# Editing a minibinder against an XRE family regulator

The starting design is a 78-residue minibinder that rests its first two helices against a largely hydrophobic, helical surface of its target, an XRE family transcriptional regulator from Treponema primitia.

Target sequence: MSGSRIVESMKEALAISRDELAQDTYRIHIPEQINVKAIRQQMGLSQPAFAKRFGLSLYTLRNWEQGKRQPDPAARAYLKVIEQVPDVVSKVLAG

Starting design: SEAIEKVIKALMKDPKYRRLGVILGLMFIIGQAGKEPSDEDVERAYSIADEIDENPELAEKLANMSFEEAIEFLKKLQ

Folding the sequences together gives this model.
């Protein structure tokens, strides 16, 4: 097993651990709904700060949190990546 | 968006985060098609990520591709 905390955290978040894959989690489901506000608030970031840090439009973020729009599958996957490795994402985007 | 694409490519280039980059790239492809990923699509994404991560030749190839090339490459593995 690689010493990568990110790979191990990804497996846990997506329920792909060895035990889950061997028993009844071999069909892993990305949640159709994601609590965007909870992800942001756990980081202690305002909506403008979160949007800026992770390259999202503030308008889009507000619509997601208000329930006016739902993140599409790519956006949901991105939000899960942000949740697990926020500093890696920030570093990549800062250049 | 540009942010997602930048993140996908950067993760794919780094062996430490490549599995994550491949998974995000495959979800990006499904999302571009306007589809909701099934459990089978997710299982397929993990299988592809494992295959690339276990094959240094494929991993090196992917790391040297442009974003657009990487997306087309991943589409062919689906």

All structures and effects on binding described here come from computation, not experiment.

In binder helix 1, A3, I4, K6, V7 and A10 cover a patch formed by target G55, Y78, V89, V92 and L93. In helix 2, L24, M27 and F28 meet target I30, A74, A77 and Y78. In the following loop, E36 forms a salt bridge with target R76. Residues belong to the binder unless marked as the target's.

## E36F

Carrying E36F, the modelled complex appears less stable than the starting one. Phenylalanine lies against target R76 but cannot form glutamate's salt bridge, and the pose shifts. An aromatic ring seems a poor substitute for a complementary charge.

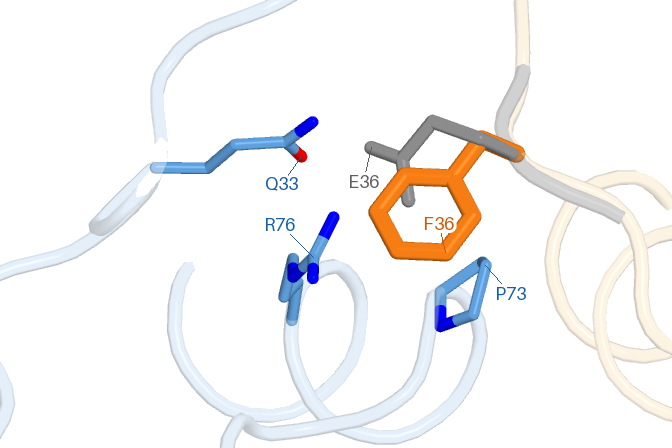
E36F near target Q33, P73 and R76, with the old side chain in gray, the new one in orange and target residues in blue. Each close-up shows one of several predicted models, with close polar atoms joined by dashes; some don't hold up in repeat predictions, and the text doesn't count them.

## I4S

I4S lowers predicted affinity. Serine in helix 1 still reaches target Y78, but the binder shifts. A small polar side chain probably covers the aromatic ring less well than isoleucine does.

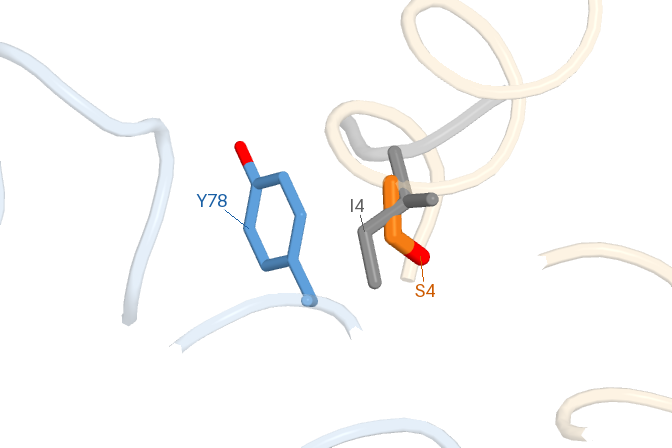
I4S beside target Y78.

## I4A

Given I4A, binding is expected to be greatly diminished. Alanine has no lasting contact with the target, and as the pose moves, L24 leaves target Y78 and F28 leaves target A74. Together with I4S, this suggests that isoleucine's bulk helps seat the binder.

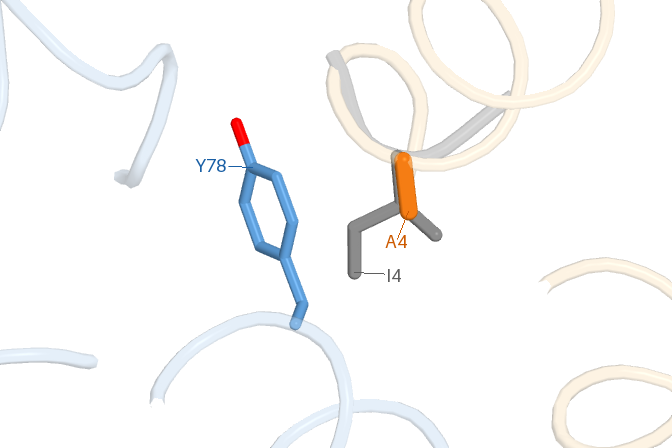
I4A beside target Y78.

## A10S

A10S leaves predicted affinity about as it is. Serine sits against target V92 as alanine does, so this helix 1 site apparently tolerates a hydroxyl group. Elsewhere, K6 gains a hydrogen bond to the backbone of target L93 and E43 a salt bridge with target R27, without evident net benefit. The edit is not kept.

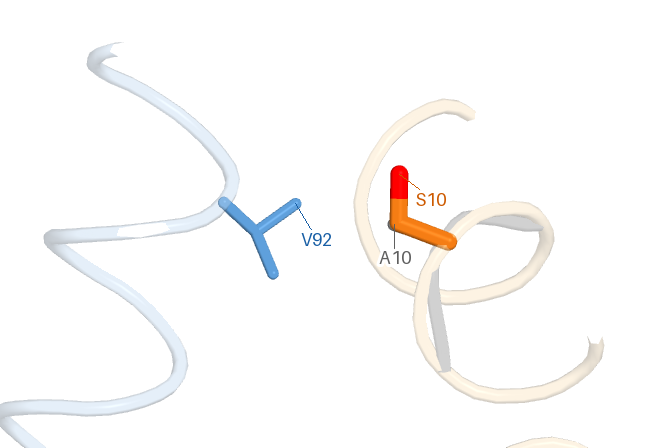
A10S beside target V92.

## L20A

L20A renders the binder neither clearly more nor less potent in the prediction. Leucine in helix 2 only grazes target V85, whereas alanine settles against target I28. The exchange seems roughly even, and leucine stays.

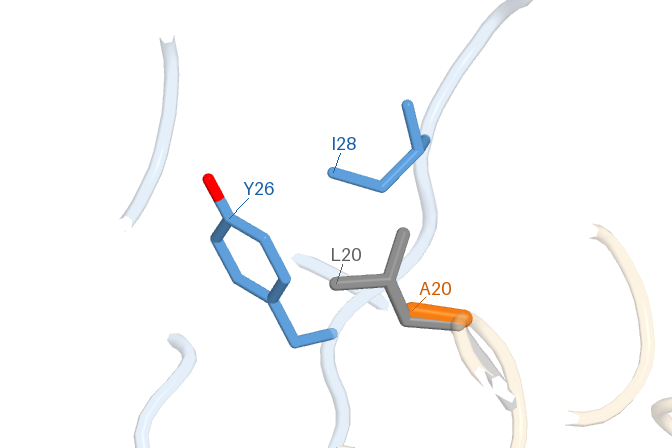
L20A near target Y26 and I28.

## V42Y

With V42Y, the modelled complex appears about as stable as the best design so far, still the starting one. Valine in helix 3 scarcely reaches target I28. Tyrosine lies against target H29 and hydrogen-bonds to the backbone of target I30, but L24 loses target Y78, which may offset the gain. The edit is set aside.

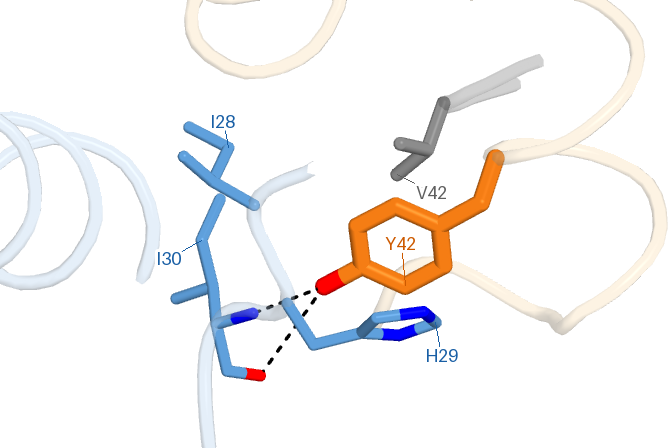
V42Y alongside target I28, H29 and I30.

## L24H

L24H sharply lowers predicted affinity. Leucine in helix 2 rests on target A77 and Y78. Histidine instead hydrogen-bonds to target Y26 and the backbone of target A77, and contacts target I28 and V81. The binder shifts, and although L20 gains target V85, A3, K6 and M27 lose target G55, L93 and A77, respectively. New hydrogen bonds apparently cannot repay the disruption of a good hydrophobic fit.

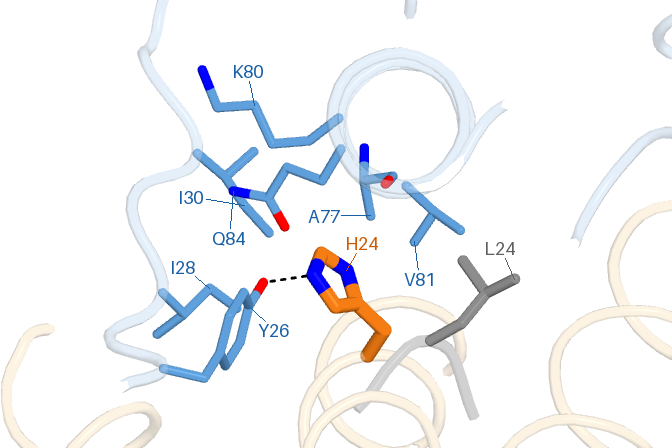
L24H among target Y26, I28, A77 and V81.

## E36K

Given E36K, the model expects much weaker binding. The salt bridge with target R76 disappears, and lysine merely brushes target P73. In the shifted pose, Y17 gains target Y26, while A3 loses target L93 and F28 loses target A74. Repulsion between lysine and arginine could explain why this costs more than neutral phenylalanine.

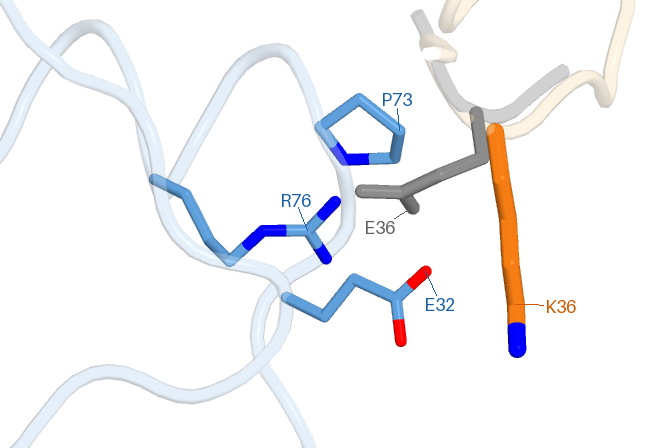
E36K near target E32, P73 and R76.

## R19W

R19W weakens computed affinity for the target. Arginine in helix 2 makes only glancing contact with target K11, whereas tryptophan leans on target R18. The pose changes, giving D50 and D53 salt bridges with target R18 but separating A3 from target L93. The new arrangement may suit helix 1 less well.

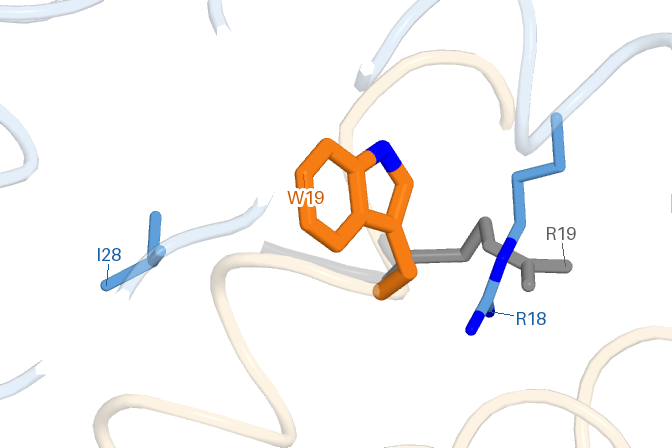
R19W near target R18 and I28.

## E36L

E36L makes the binder less potent in the prediction. Leucine finds no stable partner to replace target R76, and the pose shifts, parting M27 from target I30 and F28 from target A74. Aromatic, basic and aliphatic replacements all fall short, pointing to negative charge as the useful property.

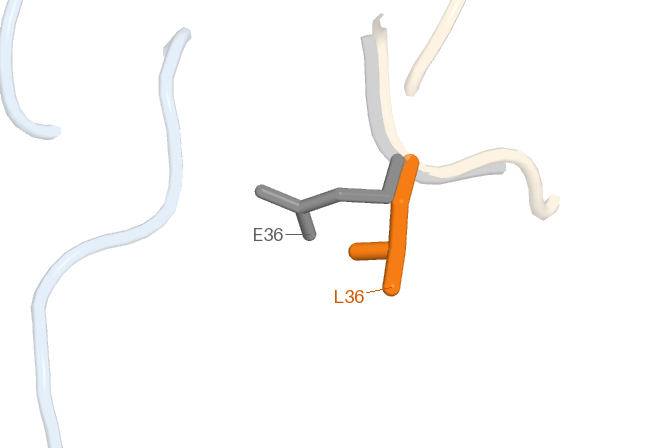
E36L, with the old binder laid onto the new pose and no target residue close enough to be drawn.

## A3F

Carrying A3F, the modelled complex appears far less stable than the starting one. Phenylalanine keeps alanine's partners, target G55 and L93, but K6, a turn along helix 1, loses target L93. The ring may crowd this corner, though the contacts alone do not explain so large a drop.

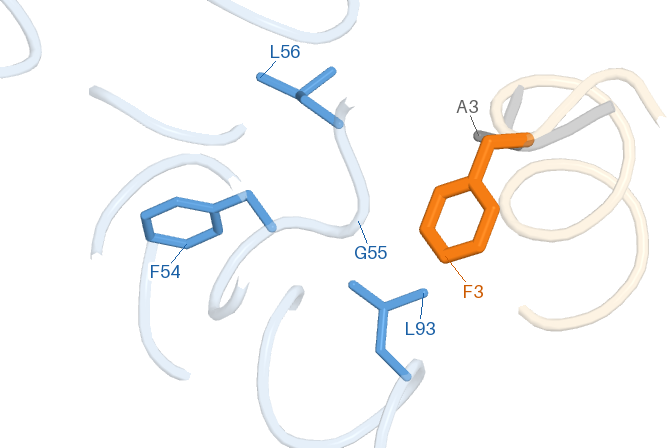
A3F near target F54, G55, L56 and L93.

## G31S

G31S greatly raises predicted affinity. Glycine in helix 2 has no persistent target contact, whereas serine fits against target P73 and hydrogen-bonds to the backbone of target A74. Backbone groups near the start of a helix often lack partners, which may explain why a small hydroxyl suits this spot. F28 loses target A74, but Y17 and L20 gain target V85, and E43 pairs with target R27. This becomes the best design so far, and G31S is carried forward.

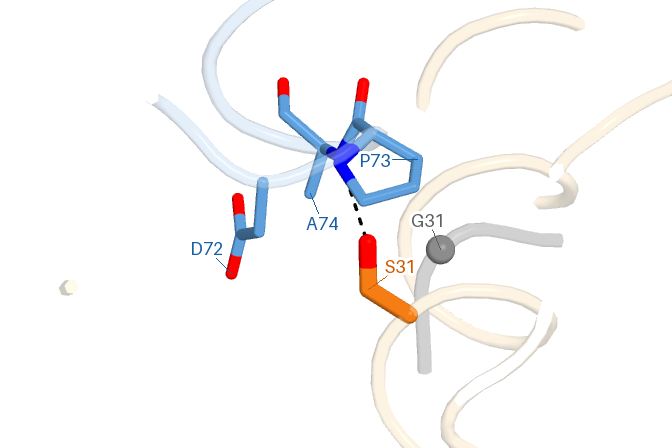
G31S beside target D72, P73 and A74.

## K6A

Given K6A, binding is expected to be diminished relative to the G31S design. Lysine lies along target V92 and L93, which alanine hardly reaches. L20 also loses target V85, and E43 its salt bridge with target R27. Although charged at its tip, lysine probably serves here through its long hydrocarbon stem.

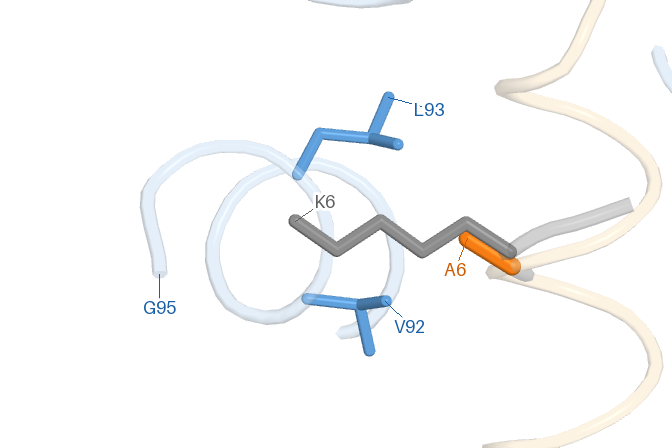
K6A near target V92, L93 and G95.

## A3H

A3H weakens predicted affinity. Histidine retains contact with target G55 and L93 and adds a hydrogen bond to that glycine's backbone, while I4 gains target A74. However, L20 loses target V81, and K6 again loses target L93. Both rings tried at position 3 disturb K6, suggesting that the site needs a small residue.

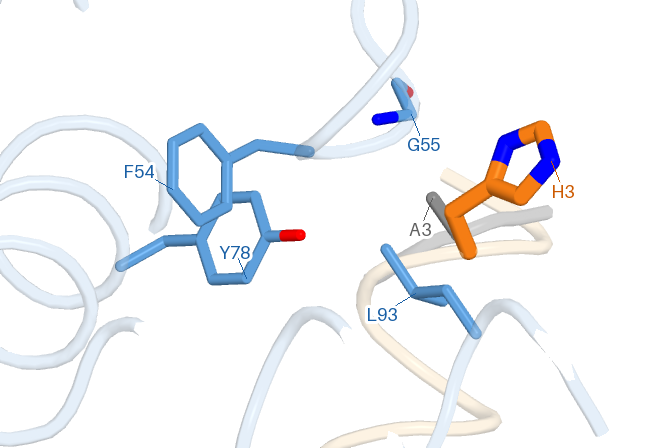
A3H near target F54, G55, Y78 and L93.

## S31I

S31I renders the binder far less potent in the prediction. No reliable pose emerges, so its contacts are unknown. Isoleucine lacks the hydroxyl that serine can offer the backbone of target A74, and its branched bulk may not fit beside target P73.

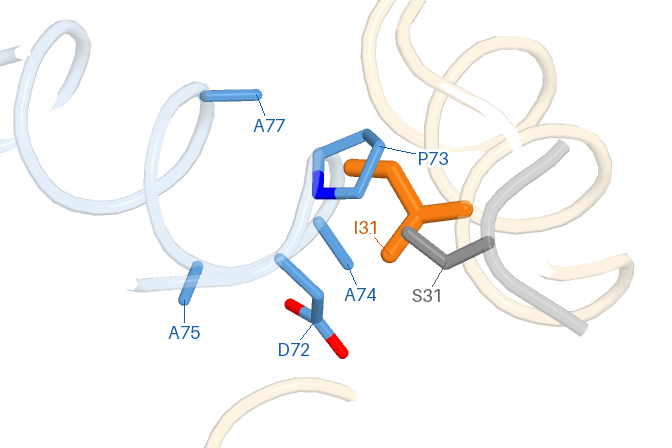
S31I laid onto the earlier design's pose, near target D72, P73, A74 and A77.

## M27Q

With M27Q, the modelled complex appears less stable than the best design so far. Glutamine in helix 2 keeps methionine's partners, target I30 and A77, while L20 loses target V81. A polar amide is probably less suited to these nonpolar neighbors than a thioether of similar length.

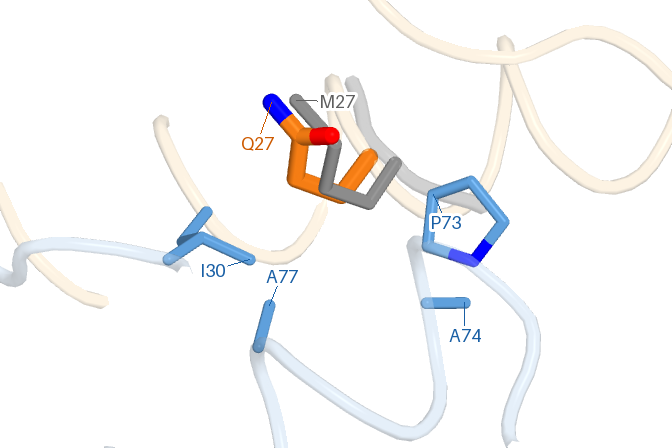
M27Q among target I30, P73, A74 and A77.

## V42K

V42K raises predicted affinity and is kept alongside G31S. Where valine only skims target I28, lysine rests against target I30 and hydrogen-bonds to its backbone. Y46 now bonds to that backbone too, and M27 gains target P73. These gains apparently outweigh D39 approaching the like-charged target E32, L20 losing target V81, and E43 losing target R27. Tyrosine also bonds to target I30 without benefit, so that bond alone may not explain the gain, though V42Y is assessed without G31S.

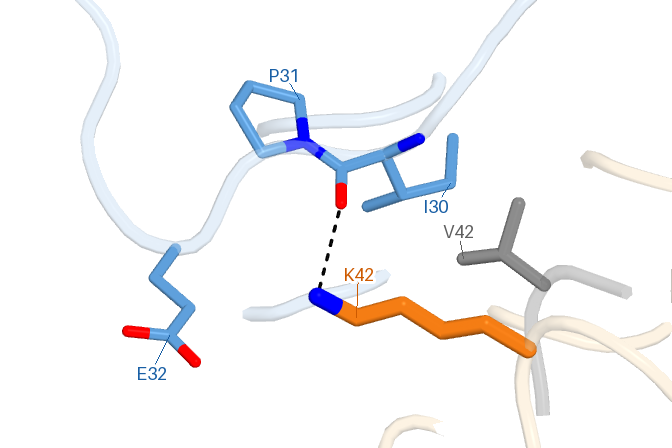
V42K alongside target I30, P31 and E32.

## G31S+V42K

The best design overall is G31S+V42K, predicted to bind far better than the start, with a confidently modelled interface.

Final design: SEAIEKVIKALMKDPKYRRLGVILGLMFIISQAGKEPSDEDKERAYSIADEIDENPELAEKLANMSFEEAIEFLKKLQ

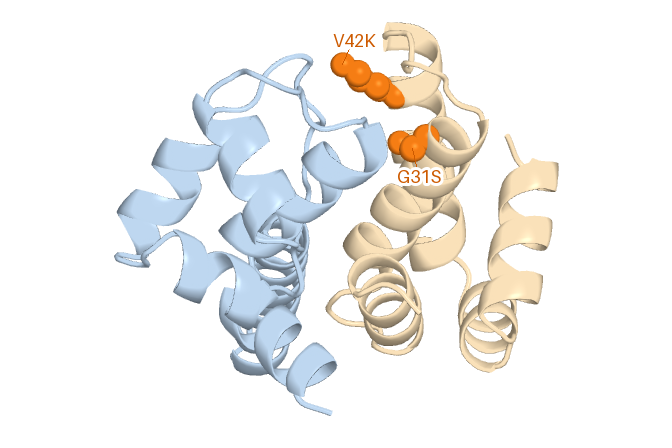
The whole final complex, with the target in pale blue, the binder in pale orange and the G31S+V42K side chains as orange spheres.

## What this target wants from a binder

The predictions favor a hydrophobic center: I4 and L24 against target Y78, M27 against target I30 and A77, and the long stem of K6 along target V92 and L93, with a small residue at position 3. Around it they favor well-placed polar groups: a small hydroxyl at position 31 for the backbone of target A74, an acid at 36 for target R76, and lysine at 42 for the backbone of target I30. Serine at 10 and alanine at 20 appear tolerated in the starting design.

They disfavor shortening I4 or K6, polar replacements for L24 or M27, bulk at positions 3 or 31, tryptophan at 19, and removing or especially reversing the charge at 36. An added hydrogen bond or salt bridge does not by itself improve predicted binding, and should be weighed against the hydrophobic contacts it displaces.